The target is a HIT-like protein.

Target sequence: MYNDNNIFAKILKGEIPCKKVYEDDYALSFHDINPKAPVHVLVVPKGKFTCFTDFALTSDKDFMEGYLKAIEKTADELGLNKDGYRIVFNNGKNGGQEVPHLHAHILGGKALAF

Starting minibinder: GKKKVYGFFYYDPEDGELYVYIYVEEDGELYNAASSDERVIKFLKEKYPDKLEELEEDEEFARKVAEEVLEVLRQ

This is the structural model for those sequences.
Amino acid sequence: MYNDNNIFAKILKGEIPCKKVYEDDYALSFHDINPKAPVHVLVVPKGKFTCFTDFALTSDKDFMEGYLKAIEKTADELGLNKDGYRIVFNNGKNGGQEVPHLHAHILGGKALAF
Amino acid sequence: GKKKVYGFFYYDPEDGELYVYIYVEEDGELYNAASSDERVIKFLKEKYPDKLEELEEDEEFARKVAEEVLEVLRQ
């Protein structure tokens, strides 16, 4: 069940500031405040999806396409296409998901160890 | 600049795990002022043992408790 009191819900409502990278009707992206790479950006959908599984099972085709394209547009705005980047979804407890609102991590700016 | 404190708490009653994320906004900048560590977790479980789920659900209570955690960490 989606909890409206999470930090990404408040960022989407404009109640908490963020360092915006890209925004459209499907998503908002912004810099992680505790970056794990020289470039570390989060891409959140503008919908009440708790995790990747929830999004995959409950979103419609337009939202799936829009969110995926917003992730690519975010990477493009960050200039990451030349040298490459990693997209990560941490799903659930064992995946290390800390905020119960779906977000993709974009990591770049250096070679990433696996 | 006026400081705003935000507390975000997740409590899993099945394994007793409590996760803490405290942010401070100052002059339009947001930073992580505290997170889960042993002192914070012990403090919360000792002071609010029956209200851990309320921390997750009640925004004003979470903010008040976040301010208390920041005071404890200054000690």
């Amino acid at each position: 069940m989606y909890n409206d009191n999470n930090i990404f819900a408040k960022i989407l409502k404009g109640e908490i500031p963020c360092k915006k990278v890209y925004e459209d009707d499907y998503a908002l992206s912004f810099h992680d405040i505790n970056p794990k790479a020289p470039v570390h950006v989060l891409v959140v959908p503008k919908g009440k999806f708790t995790c990747f599984t929830d999004f995959a099972l409950t979103s419609d085709k337009d939202f799936m396409e829009g969110y995926l394209k917003a992730i690519e547009k975010t990477a493009d705005e960050l200039g990451l296409n030349k040298d490459g980047y990693r997209i990560v979804f941490n799903n659930g407890k064992n995946g290390g998901q800390e905020v119960p609102h779906l977000h993709a991590h974009i990591l770049g700016g250096k070679a990433l160890a696996f | 600049g006026k400081k705003k404190v935000y507390g975000f708490f997740y409590y899993d009653p099945e394994d007793g795990e409590l996760y803490v994320y405290i942010y401070v906004e100052e002059d339009g900048e947001l930073y992580n002022a505290a997170s889960s560590d042993e002192r914070v977790i012990k403090f919360l479980k000792e002071k609010y043992p029956d209200k851990l789920e309320e921390l997750e659900e009640d925004e004003e209570f979470a903010r008040k408790v976040a301010e208390e955690v920041l005071e404890v960490l200054r000690q």

All structures and binding effects described here are computed rather than measured.

The first variant combines E17R in the binder's second strand with E57W in its second helix. The starting design has no reliable placement on the target, so neither old residue has assignable contacts. This form is predicted to perform worse. It also lacks a settled placement, leaving the result unexplained, and the starting sequence remains the working design.

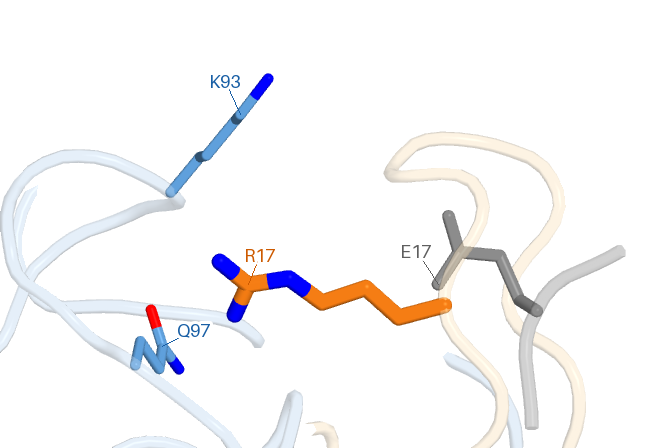
E17R near target Lys93 and Gln97, with the old binder overlaid on the new pose, the old side chain gray, the new one orange and target residues blue. Here and below, any dashes link polar atoms that lie close in one sampled model; some don't hold up in repeat predictions, and the text doesn't count them.

Y21Q replaces a second-strand tyrosine whose contacts are likewise undefined. It greatly improves predicted binding and enters the working design. The binder now has a defined position, with Gln21 grazing target Ile7, Glu98 and Val99. A slimmer, flexible amide may fit where the ring could not.

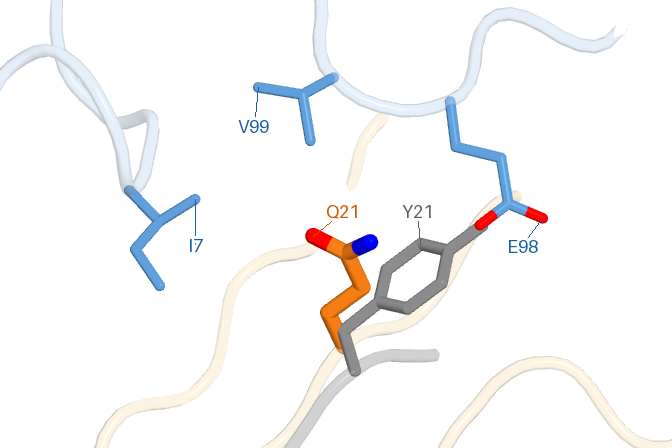
Y21Q with target Ile7, Glu98 and Val99.

E57Y changes a glutamate whose backbone hydrogen-bonds to target Asn5. The variant is expected to bind worse and is dropped. Tyr57 rests against target Asn3, but the backbone bond disappears, and binder Tyr10 loses its contacts with target Ile7, Glu98 and Val99. The binder may have shifted.

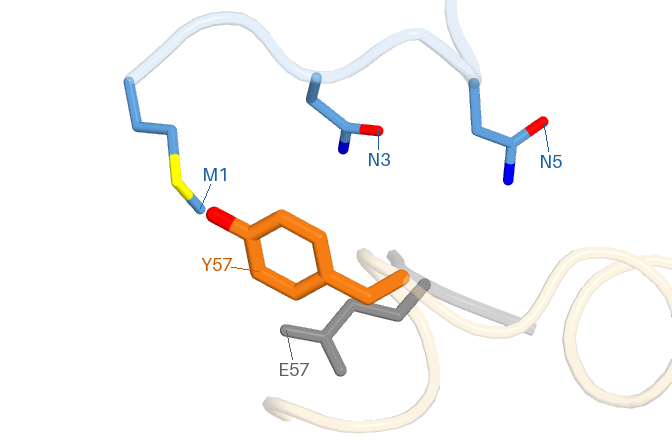
E57Y with target Met1, Asn3 and Asn5.

E25D shortens a second-strand glutamate that lies against target Pro17. The resulting binder is predicted to be far weaker and is discarded. It no longer docks reliably, perhaps because aspartate offers the proline ring less hydrocarbon and holds its charge nearer the backbone.

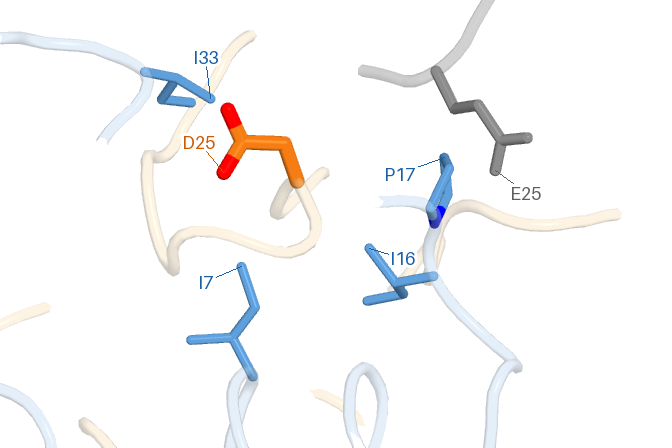
E25D, overlaid on the earlier pose, with target Ile7, Ile16, Pro17 and Ile33.

Y19K and N32Q come together. Binder Tyr19, in the second strand, leans on target Glu98, while binder Asn32, in the third, brushes target Ile33 and Asn34. The prediction is an improvement, and both are kept. Lys19 hydrogen-bonds to the backbone of target Gln97, and Gln32 to target Asn34. Binder Gln21 gains a bond to the backbone of target Glu98, although binder Tyr10 lets go of target Ile7, Glu98 and Val99. Long polar side chains seem to reach useful partners, but their separate contributions are unclear here.

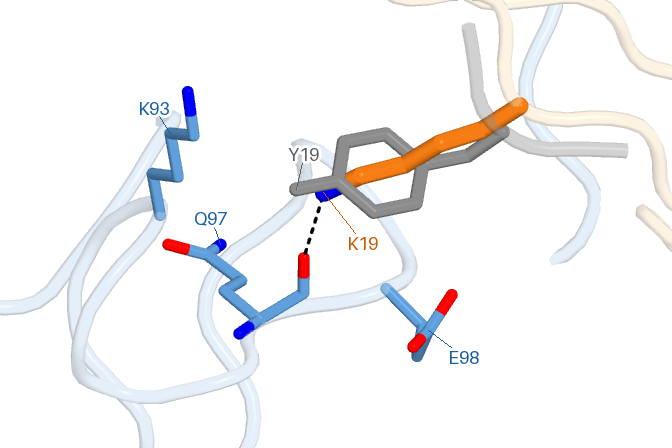
Y19K with target Lys93, Gln97 and Glu98.

D15E lengthens a loop aspartate salt-bridged to target Lys93, and L30P replaces a third-strand leucine touching target Ile16. In modelled binding, the pair is a large step backward and is rejected. No dependable placement remains. Proline lacks a backbone NH and may distort the strand, though D15E could also contribute.

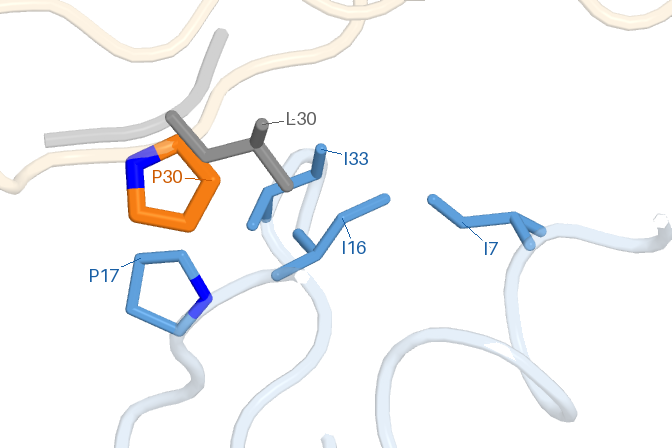
L30P with target Ile7, Ile16, Pro17 and Ile33.

E25D is next paired with L30E, altering the residues that meet target Pro17 and Ile16, respectively. This form is computed to perform far worse than the working design, which stands. The variant finds no consistent position. E25D alone already has that effect, and a carboxylate at position 30 probably suits this nonpolar patch poorly too.

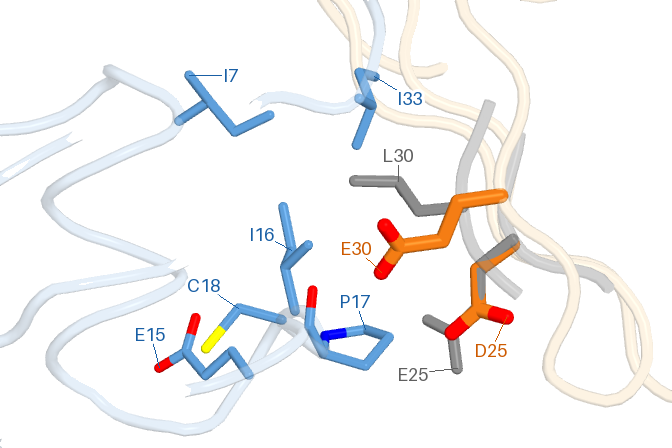
L30E and E25D, overlaid on the earlier pose, with target Ile7, Glu15, Ile16, Pro17, Cys18 and Ile33.

E17D shortens a glutamate that just reaches target Lys93, while G28W enlarges a loop glycine skimming target Pro17. Together they severely impair predicted binding and are dropped. Asp17 has no lasting partner, and Trp28 still only skims the proline. Binder Tyr6, Lys19 and Gln21 lose their hydrogen bonds to the target backbone at Glu15, Gln97 and Glu98. Losing a flexible glycine may reshape the loop and displace the sheet.

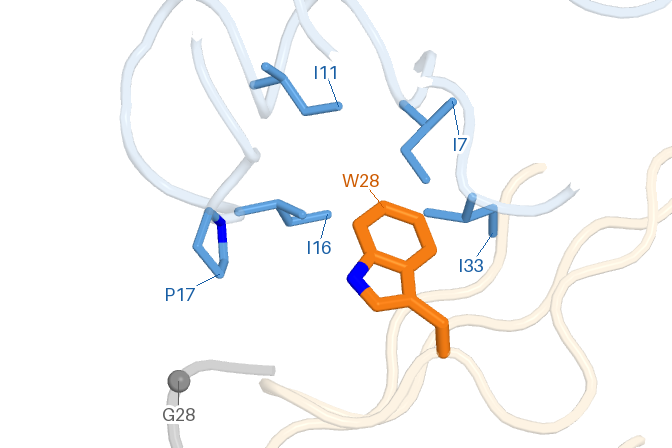
G28W, with the old binder overlaid on the new pose, near target Ile7, Ile11, Ile16, Pro17 and Ile33.

L44I alters a first-helix leucine with no persistent target contact, and E57Y revisits the glutamate whose backbone bonds to target Asn5. This variant is expected to bind better and becomes the working design. Ile44 remains unengaged, while Tyr57 lies against target Asn3 and retains the backbone bond. Binder Tyr10 loses contact with target Asn6. Since E57Y was unfavorable earlier, its effect may depend on Ile44 or on the intervening replacements at 19 and 32.

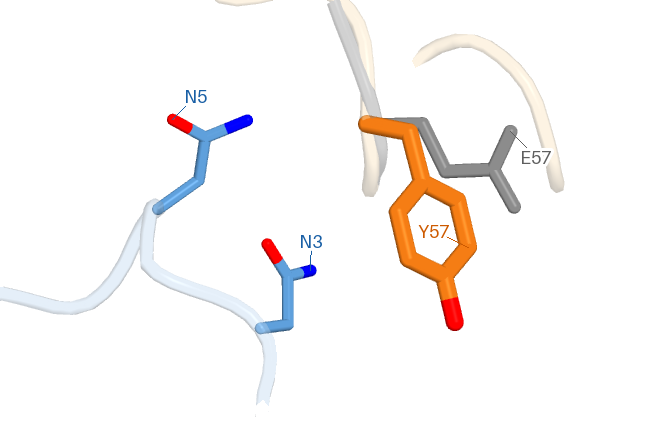
E57Y with target Asn3 and Asn5.

K19Y restores tyrosine where lysine bonds to the backbone of target Gln97. This binder is predicted to be weaker, so lysine stays. Tyr19 makes only glancing contact with target Lys93, suggesting that the bulky ring finds no comfortable seat.

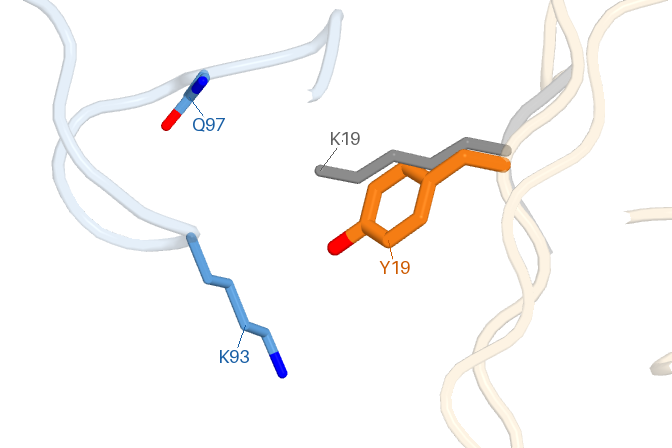
K19Y with target Lys93 and Gln97.

E17K reverses the charge of a glutamate now salt-bridged to target Lys93, and Q21F replaces the glutamine bonded to the backbone of target Glu98. The computed result is a regression, and neither is retained. Lys17 has no regular partner, Phe21 sits against Glu98 without the hydrogen bond, and binder Lys19 loses its bond to target Gln97. Aromatic packing apparently cannot replace this polar network.

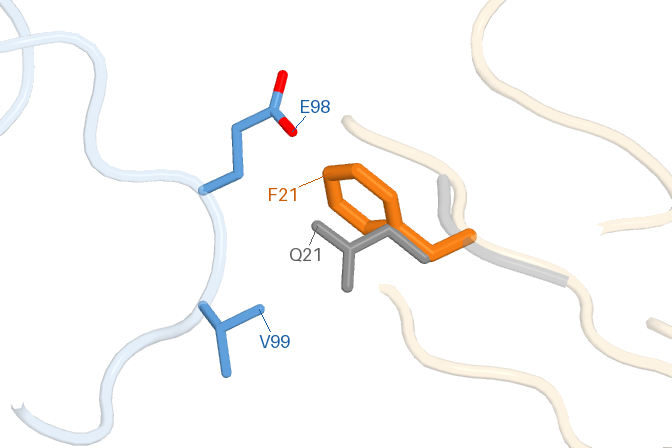
Q21F with target Glu98 and Val99.

E17L and Q21R change the same partners of target Lys93 and Glu98. In predicted binding they are a step backward, and are set aside. Leu17 makes no sustained contact, Arg21 trades the backbone bond for a salt bridge with Glu98, and binder Gln32 loses its bond to target Asn34. Glutamine's geometry may matter more than charge pairing, though E17L clouds the comparison.

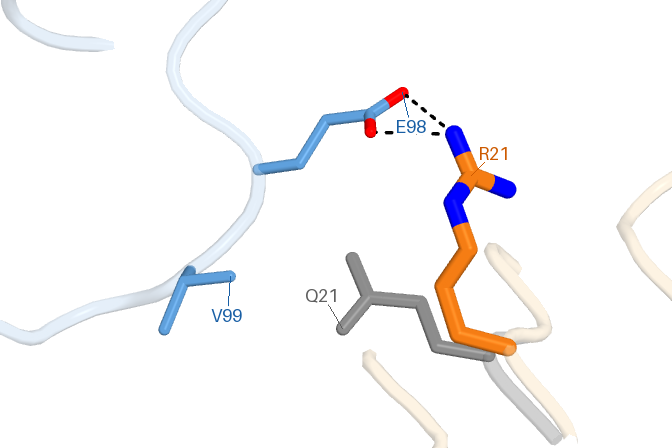
Q21R with target Glu98 and Val99.

F8H replaces a first-strand phenylalanine nestled among target Asn5, Asn6, Ile7, Lys10 and Ile16, while D58N neutralizes a loop aspartate grazing target Asn5. This form is predicted to perform far worse and is rejected. Its docking becomes uncertain. The smaller, more polar histidine probably fills phenylalanine's site poorly, although neither replacement is tested alone.

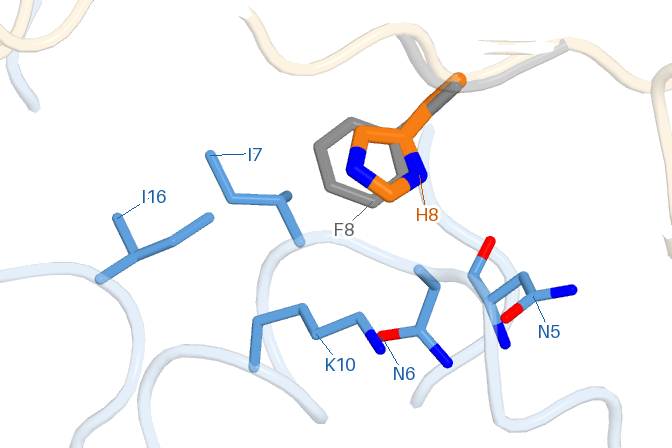
F8H, overlaid on the earlier pose, with target Asn5, Asn6, Ile7, Lys10 and Ile16.

E17D and E25V alter the glutamates that meet target Lys93 and Pro17, respectively. Introduced together, they improve modelled binding and are carried forward. Asp17 gives up the salt bridge, Val25 keeps the proline contact, and binder Leu30 now also reaches target Ile7 and Ile33. Valine is nonpolar and favors strands, so it plausibly helps this hydrophobic cluster close, but the gain belongs to the pair.

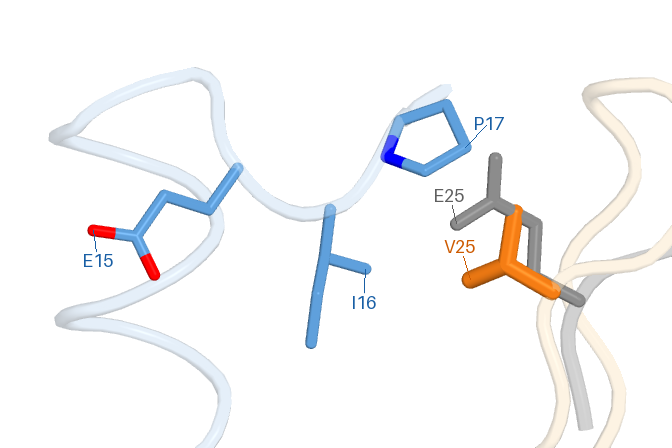
E25V with target Glu15, Ile16 and Pro17.

K19T shortens the side chain bonded to the backbone of target Gln97. The variant is expected to bind about equally, and the working design keeps lysine. Thr19 makes no steady contact, while binder Asp17 gains a salt bridge with target Lys93. Either that compensates or the lysine's bond contributes little.

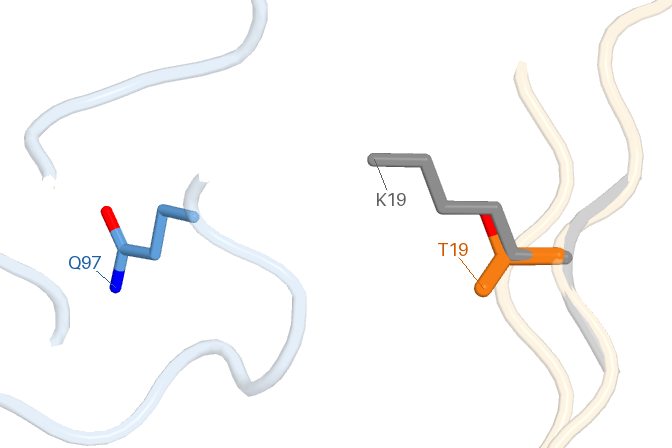
K19T with target Gln97.

Y57W enlarges the tyrosine that rests on target Asn3 and bonds through its backbone to target Asn5. This binder is computed to be weaker, so tyrosine stays. Trp57 keeps the bond but leaves Asn3, binder Glu56 loses its backbone bond to that same asparagine, and binder Leu30 parts from target Ile7. Binder Tyr6, Tyr10 and Leu55 newly touch target Lys10, Asn6 and Met1, respectively, suggesting that the larger ring nudges the interface into a poorer arrangement.

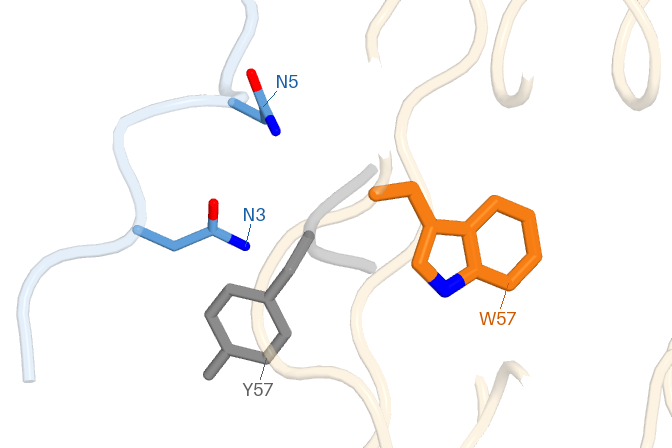
Y57W with target Asn3 and Asn5.

L30A trims the leucine touching target Ile7, Ile16 and Ile33, and E59H replaces a third-helix glutamate that pairs with target Lys10 but lies near the like-charged target Glu15. The prediction is a large regression, and both are dropped. Ala30 contacts only target Pro17, and His59 merely brushes target Asn5 and Lys10. Binder Asp12 gains a salt bridge to target Lys93 and binder Val25 reaches target Ile16, but the lost packing and Lys10 pairing probably outweigh these gains.

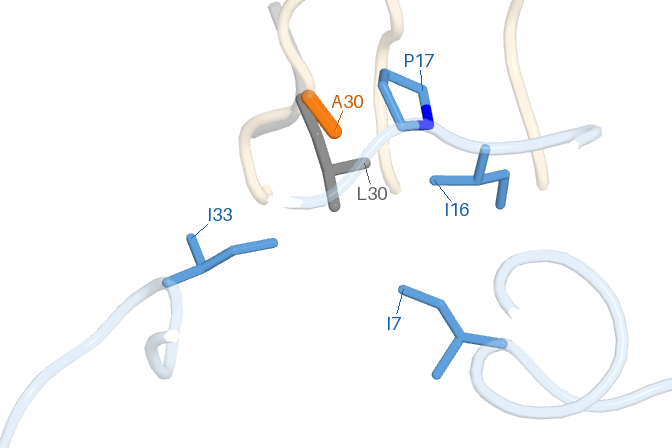
L30A with target Ile7, Ile16, Pro17 and Ile33.

L30P alone replaces the leucine set among target Ile7, Ile16 and Ile33. In predicted binding it is a step backward, and leucine remains. Pro30 scarcely reaches target Ile16 and Pro17, so it likely sacrifices hydrophobic coverage and may also strain the strand.

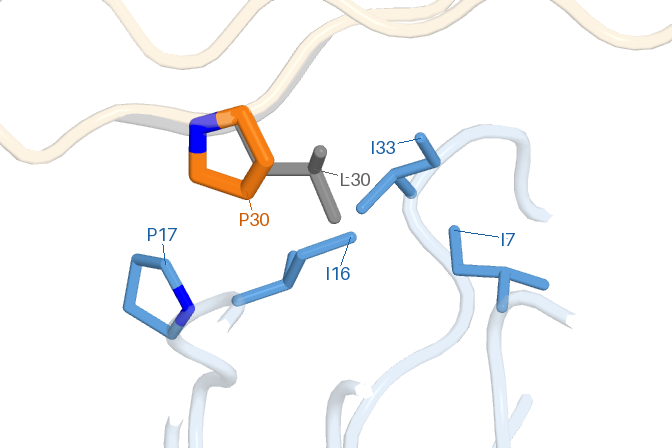
L30P with target Ile7, Ile16, Pro17 and Ile33.

The best design overall carries E17D, Y19K, Y21Q, E25V, N32Q, L44I and E57Y. Its interface is confidently modelled, and it is predicted to bind far better than the start.

Final sequence: GKKKVYGFFYYDPEDGDLKVQIYVVEDGELYQAASSDERVIKFIKEKYPDKLEELEYDEEFARKVAEEVLEVLRQ

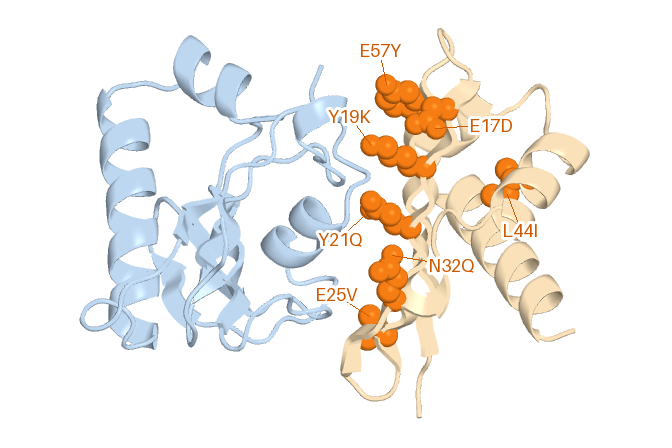
The final complex, with the target pale blue, the binder pale orange and side chains that differ from the start as orange spheres.

The predictions favor a binder sheet that covers target Ile7, Ile16, Pro17 and Ile33 with aromatic and aliphatic side chains, here Phe8, Tyr23, Val25 and Leu30. Hydrogen bonds surround this patch: binder Gln21 and Tyr6 reach the target backbone at Glu98 and Glu15, and binder Gln32 reaches target Asn34. Glutamine at 21 gives the clearest individual gain, while position 19 accepts lysine or threonine more readily than tyrosine. At the edges, binder Asp15 and Glu59 pair with target Lys93 and Lys10. Tyrosine at binder position 57 suits target Asn3 better than tryptophan, though its value depends on the surrounding sequence.

In the binder, the predictions argue against aspartate at 25 and proline at 30. With less certainty, because they come only in pairs, they also discourage histidine at 8 or 59, phenylalanine or arginine at 21, tryptophan at 28, and alanine or glutamate at 30.